Interviewer: The target is nucleoside 2-deoxyribosyltransferase from a Chloroflexota bacterium, with the sequence MKVYLAARFTRRKEMQAYAEELIALGHGVTARWVTGPPQSSHHPDQVSGHSLAYEERVSVEDLKDVADADCIICFSEQPRETNTRGGRHVEFGLAVAADKRIILVGPRENVFHFLPVVENFRDWAALRKLLGAERAAAR

The starting minibinder is MPYYRNYRDYLLAEGLITEAQAEELFGPPNEANEPFYDDLARDVERRAEALGISPEEFFQAALAQ

Backbone model:
């Protein structure tokens, strides 16, 4: 399946490792923010002045990458975490509205993470085992 | 008829997994992890149904990963 990875940007290196594992399982990864070339460093505390053109391009790319996926894997933060931009929540909502497969890794951050369609996992290790079993059963 | 409190307790009590396998799948036994114990059961049942196999067959495949 084609998988989009949604997480806060500071977890990009972690997502790159997970993308490699997904590819090893025979999946595609659509998230250019993870697999694409390095972009300028962007920390919530430090960034001002990214151009409007840059923000327009990144937003359009992320939207298309979600649309191209069969499945979204969302990596949550603790419910009181406040120093993220929150784009991952918009991506979650778009995927739900498009009837994609929805996986959440970590604690439920908001009421929509309780939707019955959401497949919830404690961590990547648990999800990796079930994804591996799905591949084995498909053979 | 006895009921198990959650999926993790069921698997351990029935001898279907070891303590090491339980820690791998559910994490250490603590309150922070308890919300995920029955989530895993639901995920196993949902995926097994989608694949057209029994939940037990699917779970054994996951343990082998």
């Amino acid at each position: 399946m084609k998988v989009y990875l949604a997480a806060r940007f500071t977890r990009r290196k972690e997502m790159q490792a997970y993308a490699e594992e997904l590819i090893a399982l025979g999946h595609g990864v659509t998230a250019r923010w993870v697999t694409g070339p390095p972009q300028s460093s962007h920390h919530p505390d430090q960034v001002s002045g990214h151009s409007l053109a840059y923000e327009e391009r990144v937003s359009v790319e992320d939207l298309k990458d979600v649309a191209d996926a069969d499945c979204i894997i969302c990596f949550s933060e603790q419910p009181r975490e406040t120093n993220t931009r929150g784009g991952r929540h918009v991506e979650f909502g778009l995927a739900v509205a498009a009837d994609k497969r929805i996986i959440l890794v970590g604690p439920r951050e908001n009421v929509f993470h309780f939707l019955p369609v959401v497949e919830n996992f404690r961590d990547w290790a648990a999800l990796r085992k079930l994804l591996g079993a799905e591949r084995a059963a498909a053979r | 008829m006895p009921y198990y409190r959650n999926y993790r307790d069921y698997l351990l009590a029935e001898g279907l997994i070891t303590e090491a396998q339980a820690e791998e799948l559910f994490g250490p036994p603590n309150e922070a992890n308890e919300p995920f114990y029955d989530d895993l059961a639901r995920d196993v049942e949902r995926r097994a149904e989608a694949l057209g196999i029994s939940p037990e067959e699917f779970f054994q495949a996951a343990l082998a990963q």

Designer: All the structures and binding changes here are computed predictions, not measurements.

Interviewer: The first mutant is E23D/N30D/D43N. What do those binder residues touch?

Designer: E23 grazes the target's R122, N30 has no steady partner, and D43 lies against F121 and the like-charged E119. The predicted effect is positive, so this becomes the working design. N43 keeps that packing and adds a hydrogen bond to the target's N120 backbone. Removing charge repulsion probably helps, though the three replacements are not separated.

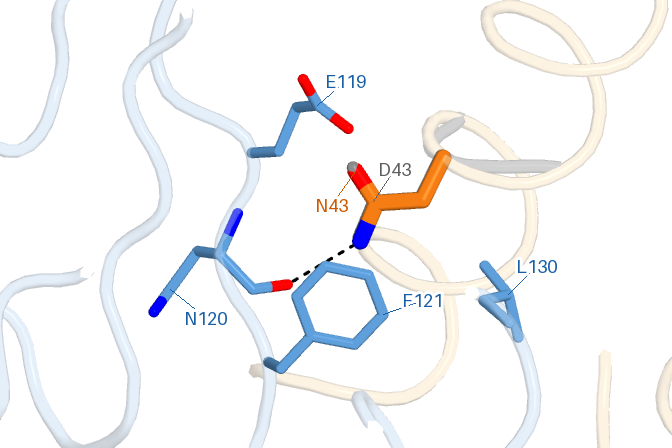
D43N near the target's E119, N120 and F121, with the old side chain gray, the new one orange and target residues blue. Only one of the repeated predictions is pictured each time, with dashes for its possible hydrogen bonds; the text goes by what most predictions agree on, which may be fewer bonds.

Interviewer: What about R42Y/R46D/A62H?

Designer: R42 sits near the target's like-charged R108. R46 rests on E119 and hydrogen-bonds to the P116 and V117 backbone, while A62 brushes K129, L130 and A133. The predicted effect is strongly negative, and no reliable binding arrangement emerges. Aspartate at 46 cannot donate those bonds and may repel E119.

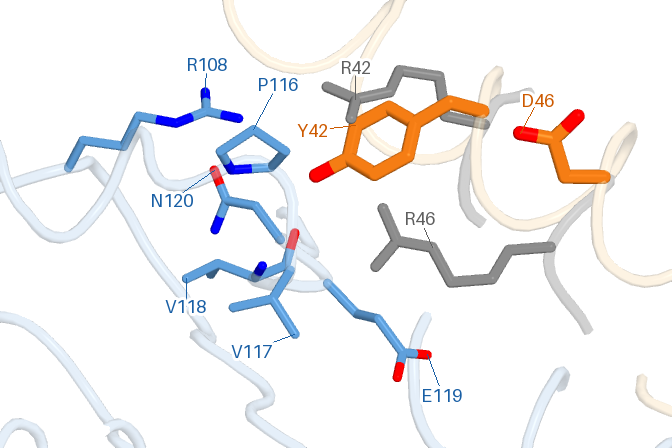
R46D and R42Y laid onto the earlier design's pose, near target R108, P116, V117 and E119.

Interviewer: And F26M/F36Y/L51F/A62I?

Designer: F26 makes a backbone hydrogen bond to the target's R122, F36 lies against G106, P107 and N120 through R122, L51 meets E134, and A62 makes only light contact. Here the predicted effect is positive, and all four are kept. Y36 hydrogen-bonds to the target's G106 backbone, F51 reaches A137 and A138 too, and I62 settles against K129, L130 and A133, though M26 only skims R122. Fuller coverage of the target's helix and the new tyrosine bond may both contribute.

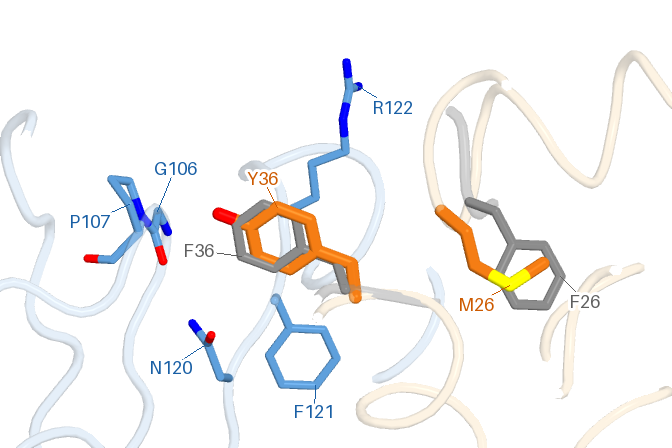
F36Y and F26M beside target G106, F121 and R122.

Interviewer: How does I53E/I62Q fare?

Designer: I53, in a binder loop, grazes the target's A137, and I62 covers the patch around L130. This pair has a large negative predicted effect, leaving the binder's placement uncertain. Both replacements put polar groups by largely nonpolar surface, a plausible cost.

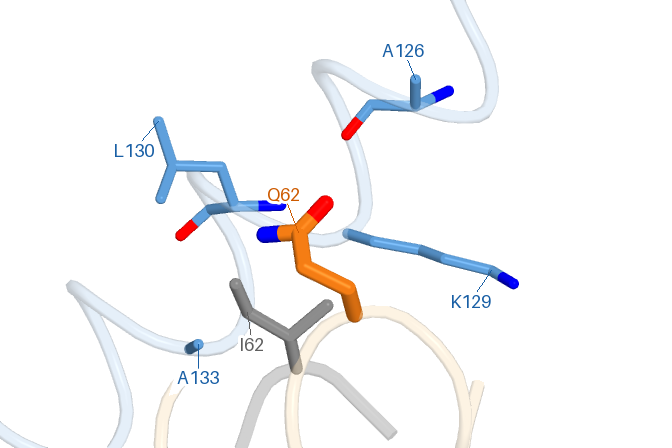
I62Q with target K129, L130 and A133.

Interviewer: Then P35T/Y36H/R46Q/F58H?

Designer: P35 is at the edge of the target's R108, Y36 and R46 hold their backbone bonds, and F58 sits on L130, A133 and E134. The predicted effect is sharply negative, without a dependable model of the complex. Histidine may lack tyrosine's reach and phenylalanine's hydrophobicity, but no single cause stands out.

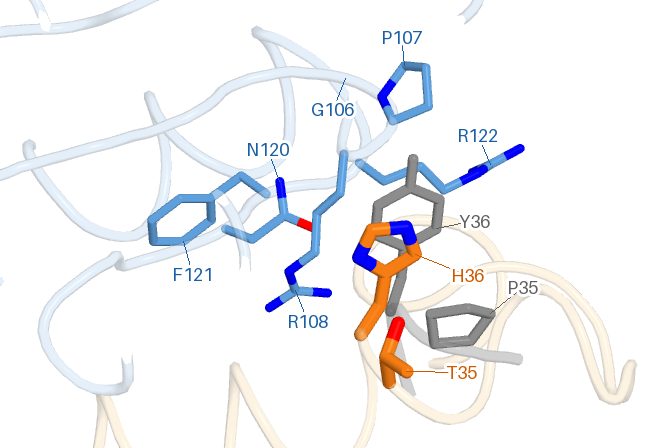
Y36H and P35T near target G106, R108, F121 and R122.

Interviewer: What happens with M26Q/R47K/F58Y?

Designer: M26 skims the target's R122, R47 lies along R101 and L130 and forms a salt bridge with E134, and F58 covers the helix beside it. Again the predicted effect is heavily negative, and the docking is too uncertain to read contacts. Lysine lacks arginine's broad, flat tip, and a hydroxyl at 58 may be awkward to bury.

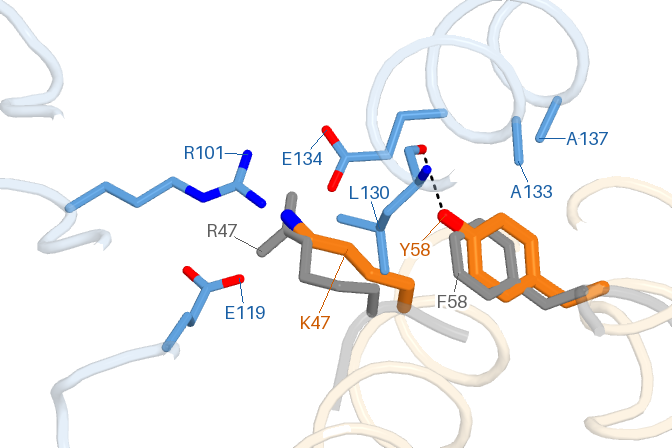
R47K and F58Y among target R101, L130, A133 and E134.

Interviewer: And A41Q/E49K/A61L?

Designer: A41 and E49 have no lasting target contact, while A61 touches the target's A133. The predicted effect comes out positive, and all three join the working design. L61 extends to the target's A136 and A137, and the other two stay uninvolved. Small alanines leave room for a larger nonpolar neighbor, which may explain the gain.

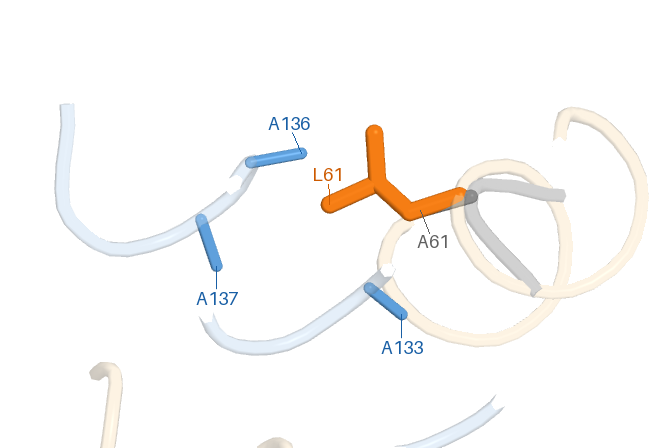
A61L beside target A133, A136 and A137.

Interviewer: What does Y36L/N43H/R47K do?

Designer: Y36 bonds to the target's G106 and rests on F121 and R122, N43 bonds to N120, and R47 spans R101, L130 and E134. The predicted effect is very negative. L36 retains only R122, and the binder's N33 loses its hold on that residue. H43 preserves its contacts, and K47 keeps the salt bridge but leaves L130. Losing the aromatic anchor is one likely cost.

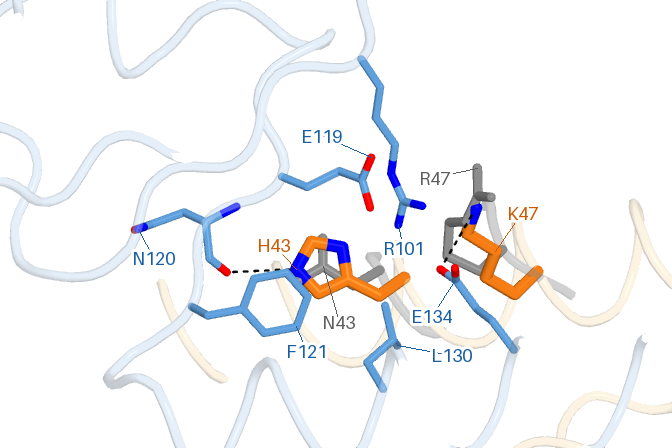
N43H and R47K near target E119, N120, L130 and E134.

Interviewer: How about E24F/M26Q/P28Y?

Designer: E24 forms a salt bridge with the target's K129, and M26 and P28 lightly touch R122. Together they have a strongly negative predicted effect. F24 still meets K129 without the charge pairing, Q26 loses contact, and Y28 only brushes R122 and A126. The binder's L25 and N33 lose packing and Y36 loses its backbone bond, suggesting that this whole side shifts.

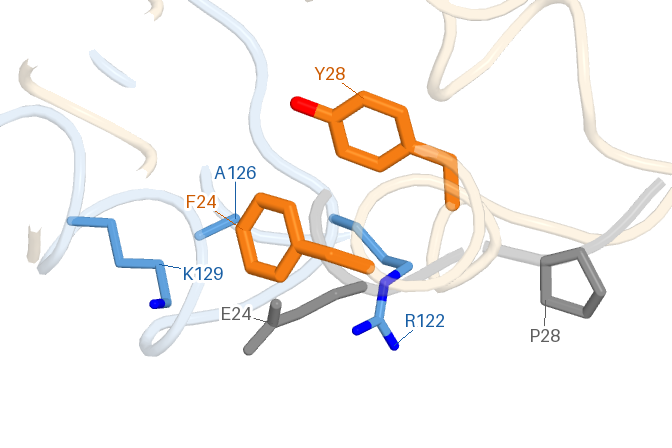
E24F and P28Y near target R122, A126 and K129, with the old binder laid onto the new pose.

Interviewer: And R46K/F59L?

Designer: R46 now hydrogen-bonds to the backbone of the target's V117, and F59 has no regular partner on the target. For this pair the predicted effect is positive, so both carry forward. K46 keeps the bond and L59 stays clear of the target. The binder's I62 firms up against K129 while L61 leaves A136. These small shifts do not really explain the improvement.

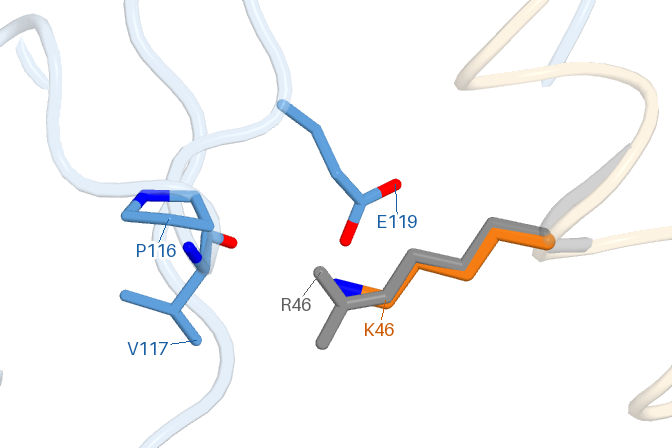
R46K beside target P116, V117 and E119.

Interviewer: What about E24S/N43H/R47L?

Designer: E24 pairs with the target's K129, N43 bonds to N120, and R47 pairs with E134. The predicted effect is negative by a wide margin. S24 hydrogen-bonds to K129, H43 also reaches L130, and L47 lies on L130 and E134, but both salt bridges disappear. The binder's K46 loses V117 and F58 slips off L130. Perhaps the bulkier histidine and the missing arginine disturb the fit.

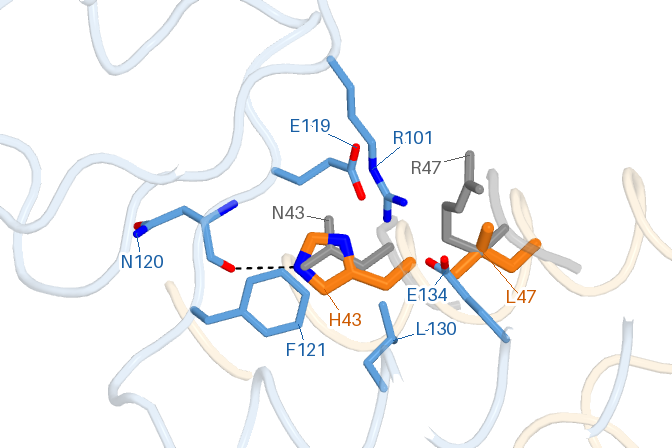
N43H and R47L near target N120, F121, L130 and E134.

Interviewer: Then N43S/F51Q/L61E?

Designer: Besides its bond, N43 rests on the target's E119 and F121. F51 covers E134, A137 and A138, and L61 covers A133 and A137. The predicted effect is negative. S43 keeps only F121, Q51 only A137, and E61 meets A133 and A136. Serine seems too short to reach N120, and polar side chains probably suit the alanine-rich surface less well.

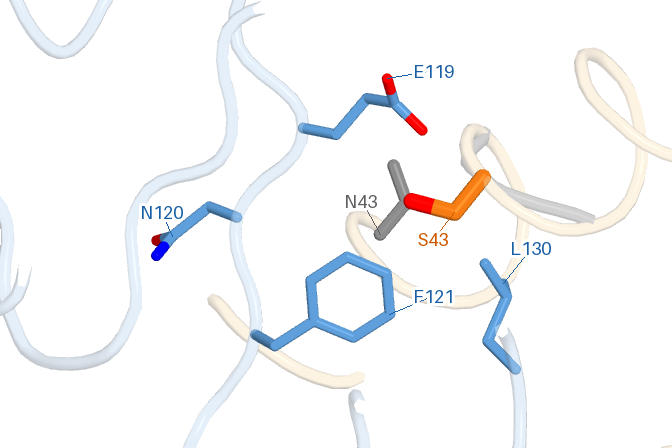
N43S with target E119, N120 and F121.

Interviewer: How does E24F/N33S/D39E/I62E turn out?

Designer: E24 and D39 form salt bridges with the target's K129 and R108, N33 hydrogen-bonds to R122, and I62 lies on K129, L130 and A133. A large negative effect is predicted. F24 drops its bridge, S33 hardly reaches R122, and E39 keeps R108 and adds N120. E62 places a charge against L130 and A133 without pairing with K129, which is probably costly.

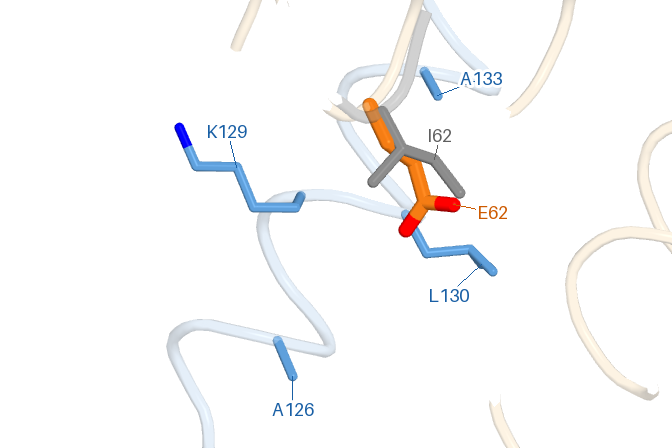
I62E near target K129, L130 and A133.

Interviewer: And L25A/F51Y/F58W/I62Y?

Designer: L25 leans on the target's K129, and the other three line its helix from K129 to A138. The predicted effect is negative here too. A25 gives up K129 and Y51 gives up A138, while W58 adds A137 and Y62 bonds to the A126 backbone. The binder's N43 and K46 lose their bonds to the target backbone, so the bigger rings may displace their helix.

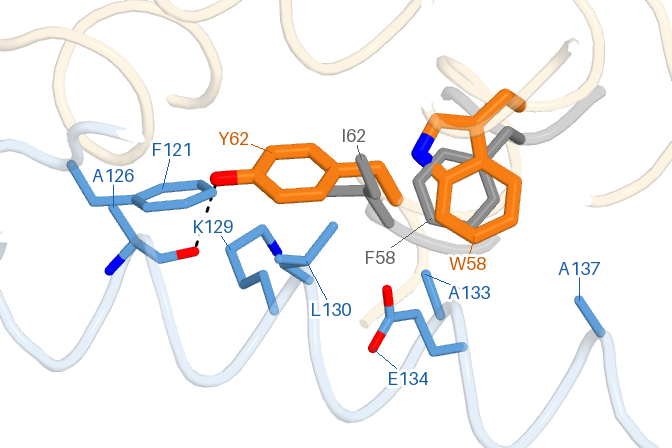
F58W and I62Y against target A126, L130, A133 and A137.

Interviewer: What of L25H/D39E/K46Q?

Designer: L25 contacts the target's K129, D39 pairs with R108, and K46 bonds to V117. The predicted effect proves strongly negative. H25 and E39 keep their partners, with E39 also touching N120, but Q46 loses V117 and merely grazes E119. A positive charge at 46 may matter beside that glutamate, although the other replacements could share the blame.

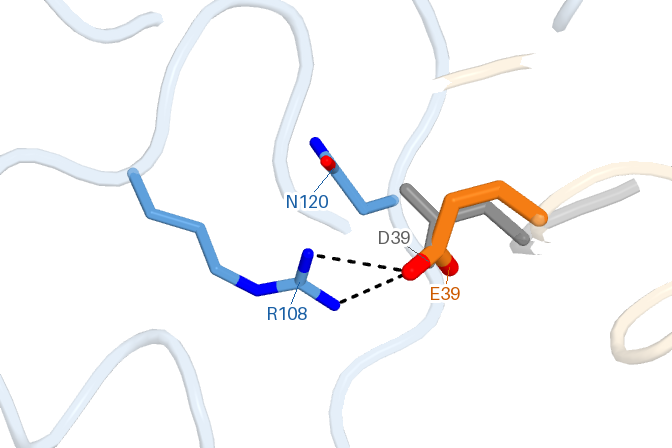
D39E with target R108 and N120.

Interviewer: And E24T/R42T/I53M?

Designer: E24 has its bridge to the target's K129, R42 sits near R108, and I53 brushes A137. The predicted effect is about neutral, so the working design stays. T24 touches K129 without a salt bridge, T42 moves clear of R108, and M53 rests on A137. Either that bridge matters little, or reduced repulsion and extra packing offset its loss.

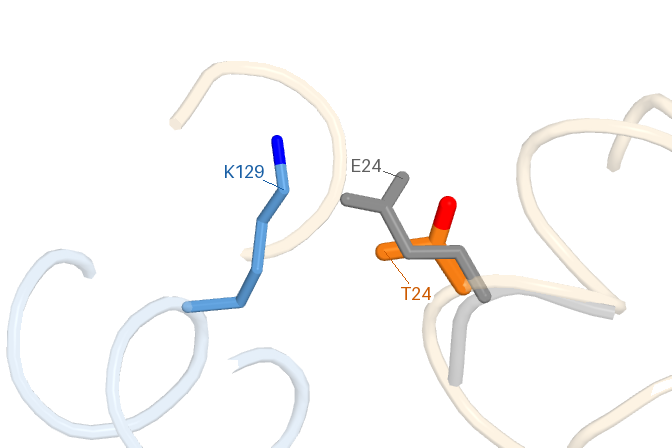
E24T beside target K129.

Interviewer: Which design comes out best overall?

Designer: The working design after R46K/F59L, which is predicted to bind far better than the start, with a confidently modelled interface. Its sequence is MPYYRNYRDYLLAEGLITEAQADELMGPPDEANEPYYDDLQRNVEKRAKAFGISPEEFLQLILAQ

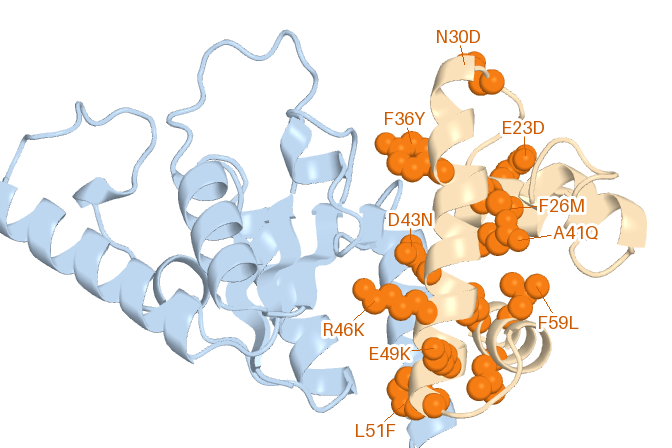
The whole final complex, with the target pale blue, the binder pale orange and side chains that differ from the start as orange spheres.

Interviewer: So what does this target want from a binder?

Designer: The predictions favor nonpolar cover for the target's helix from K129 to A138, supplied by the binder's F51, F58, L61 and I62. Along the neighboring strand and loops, they favor hydrogen bonds to the target backbone: tyrosine at binder position 36 for G106, neutral asparagine at 43 for N120, and lysine at 46 for V117. Around these, the binder's R47 pairs with E134, D39 pairs with R108, N33 holds R122, and L25 rests on K129. The salt bridge from E24 appears more negotiable.

They disfavor polar side chains on the nonpolar patch, oversized rings at 58 and 62, acids facing the target's E119, and replacing Y36 or R47. Since every mutant combines replacements, each of these preferences remains an inference.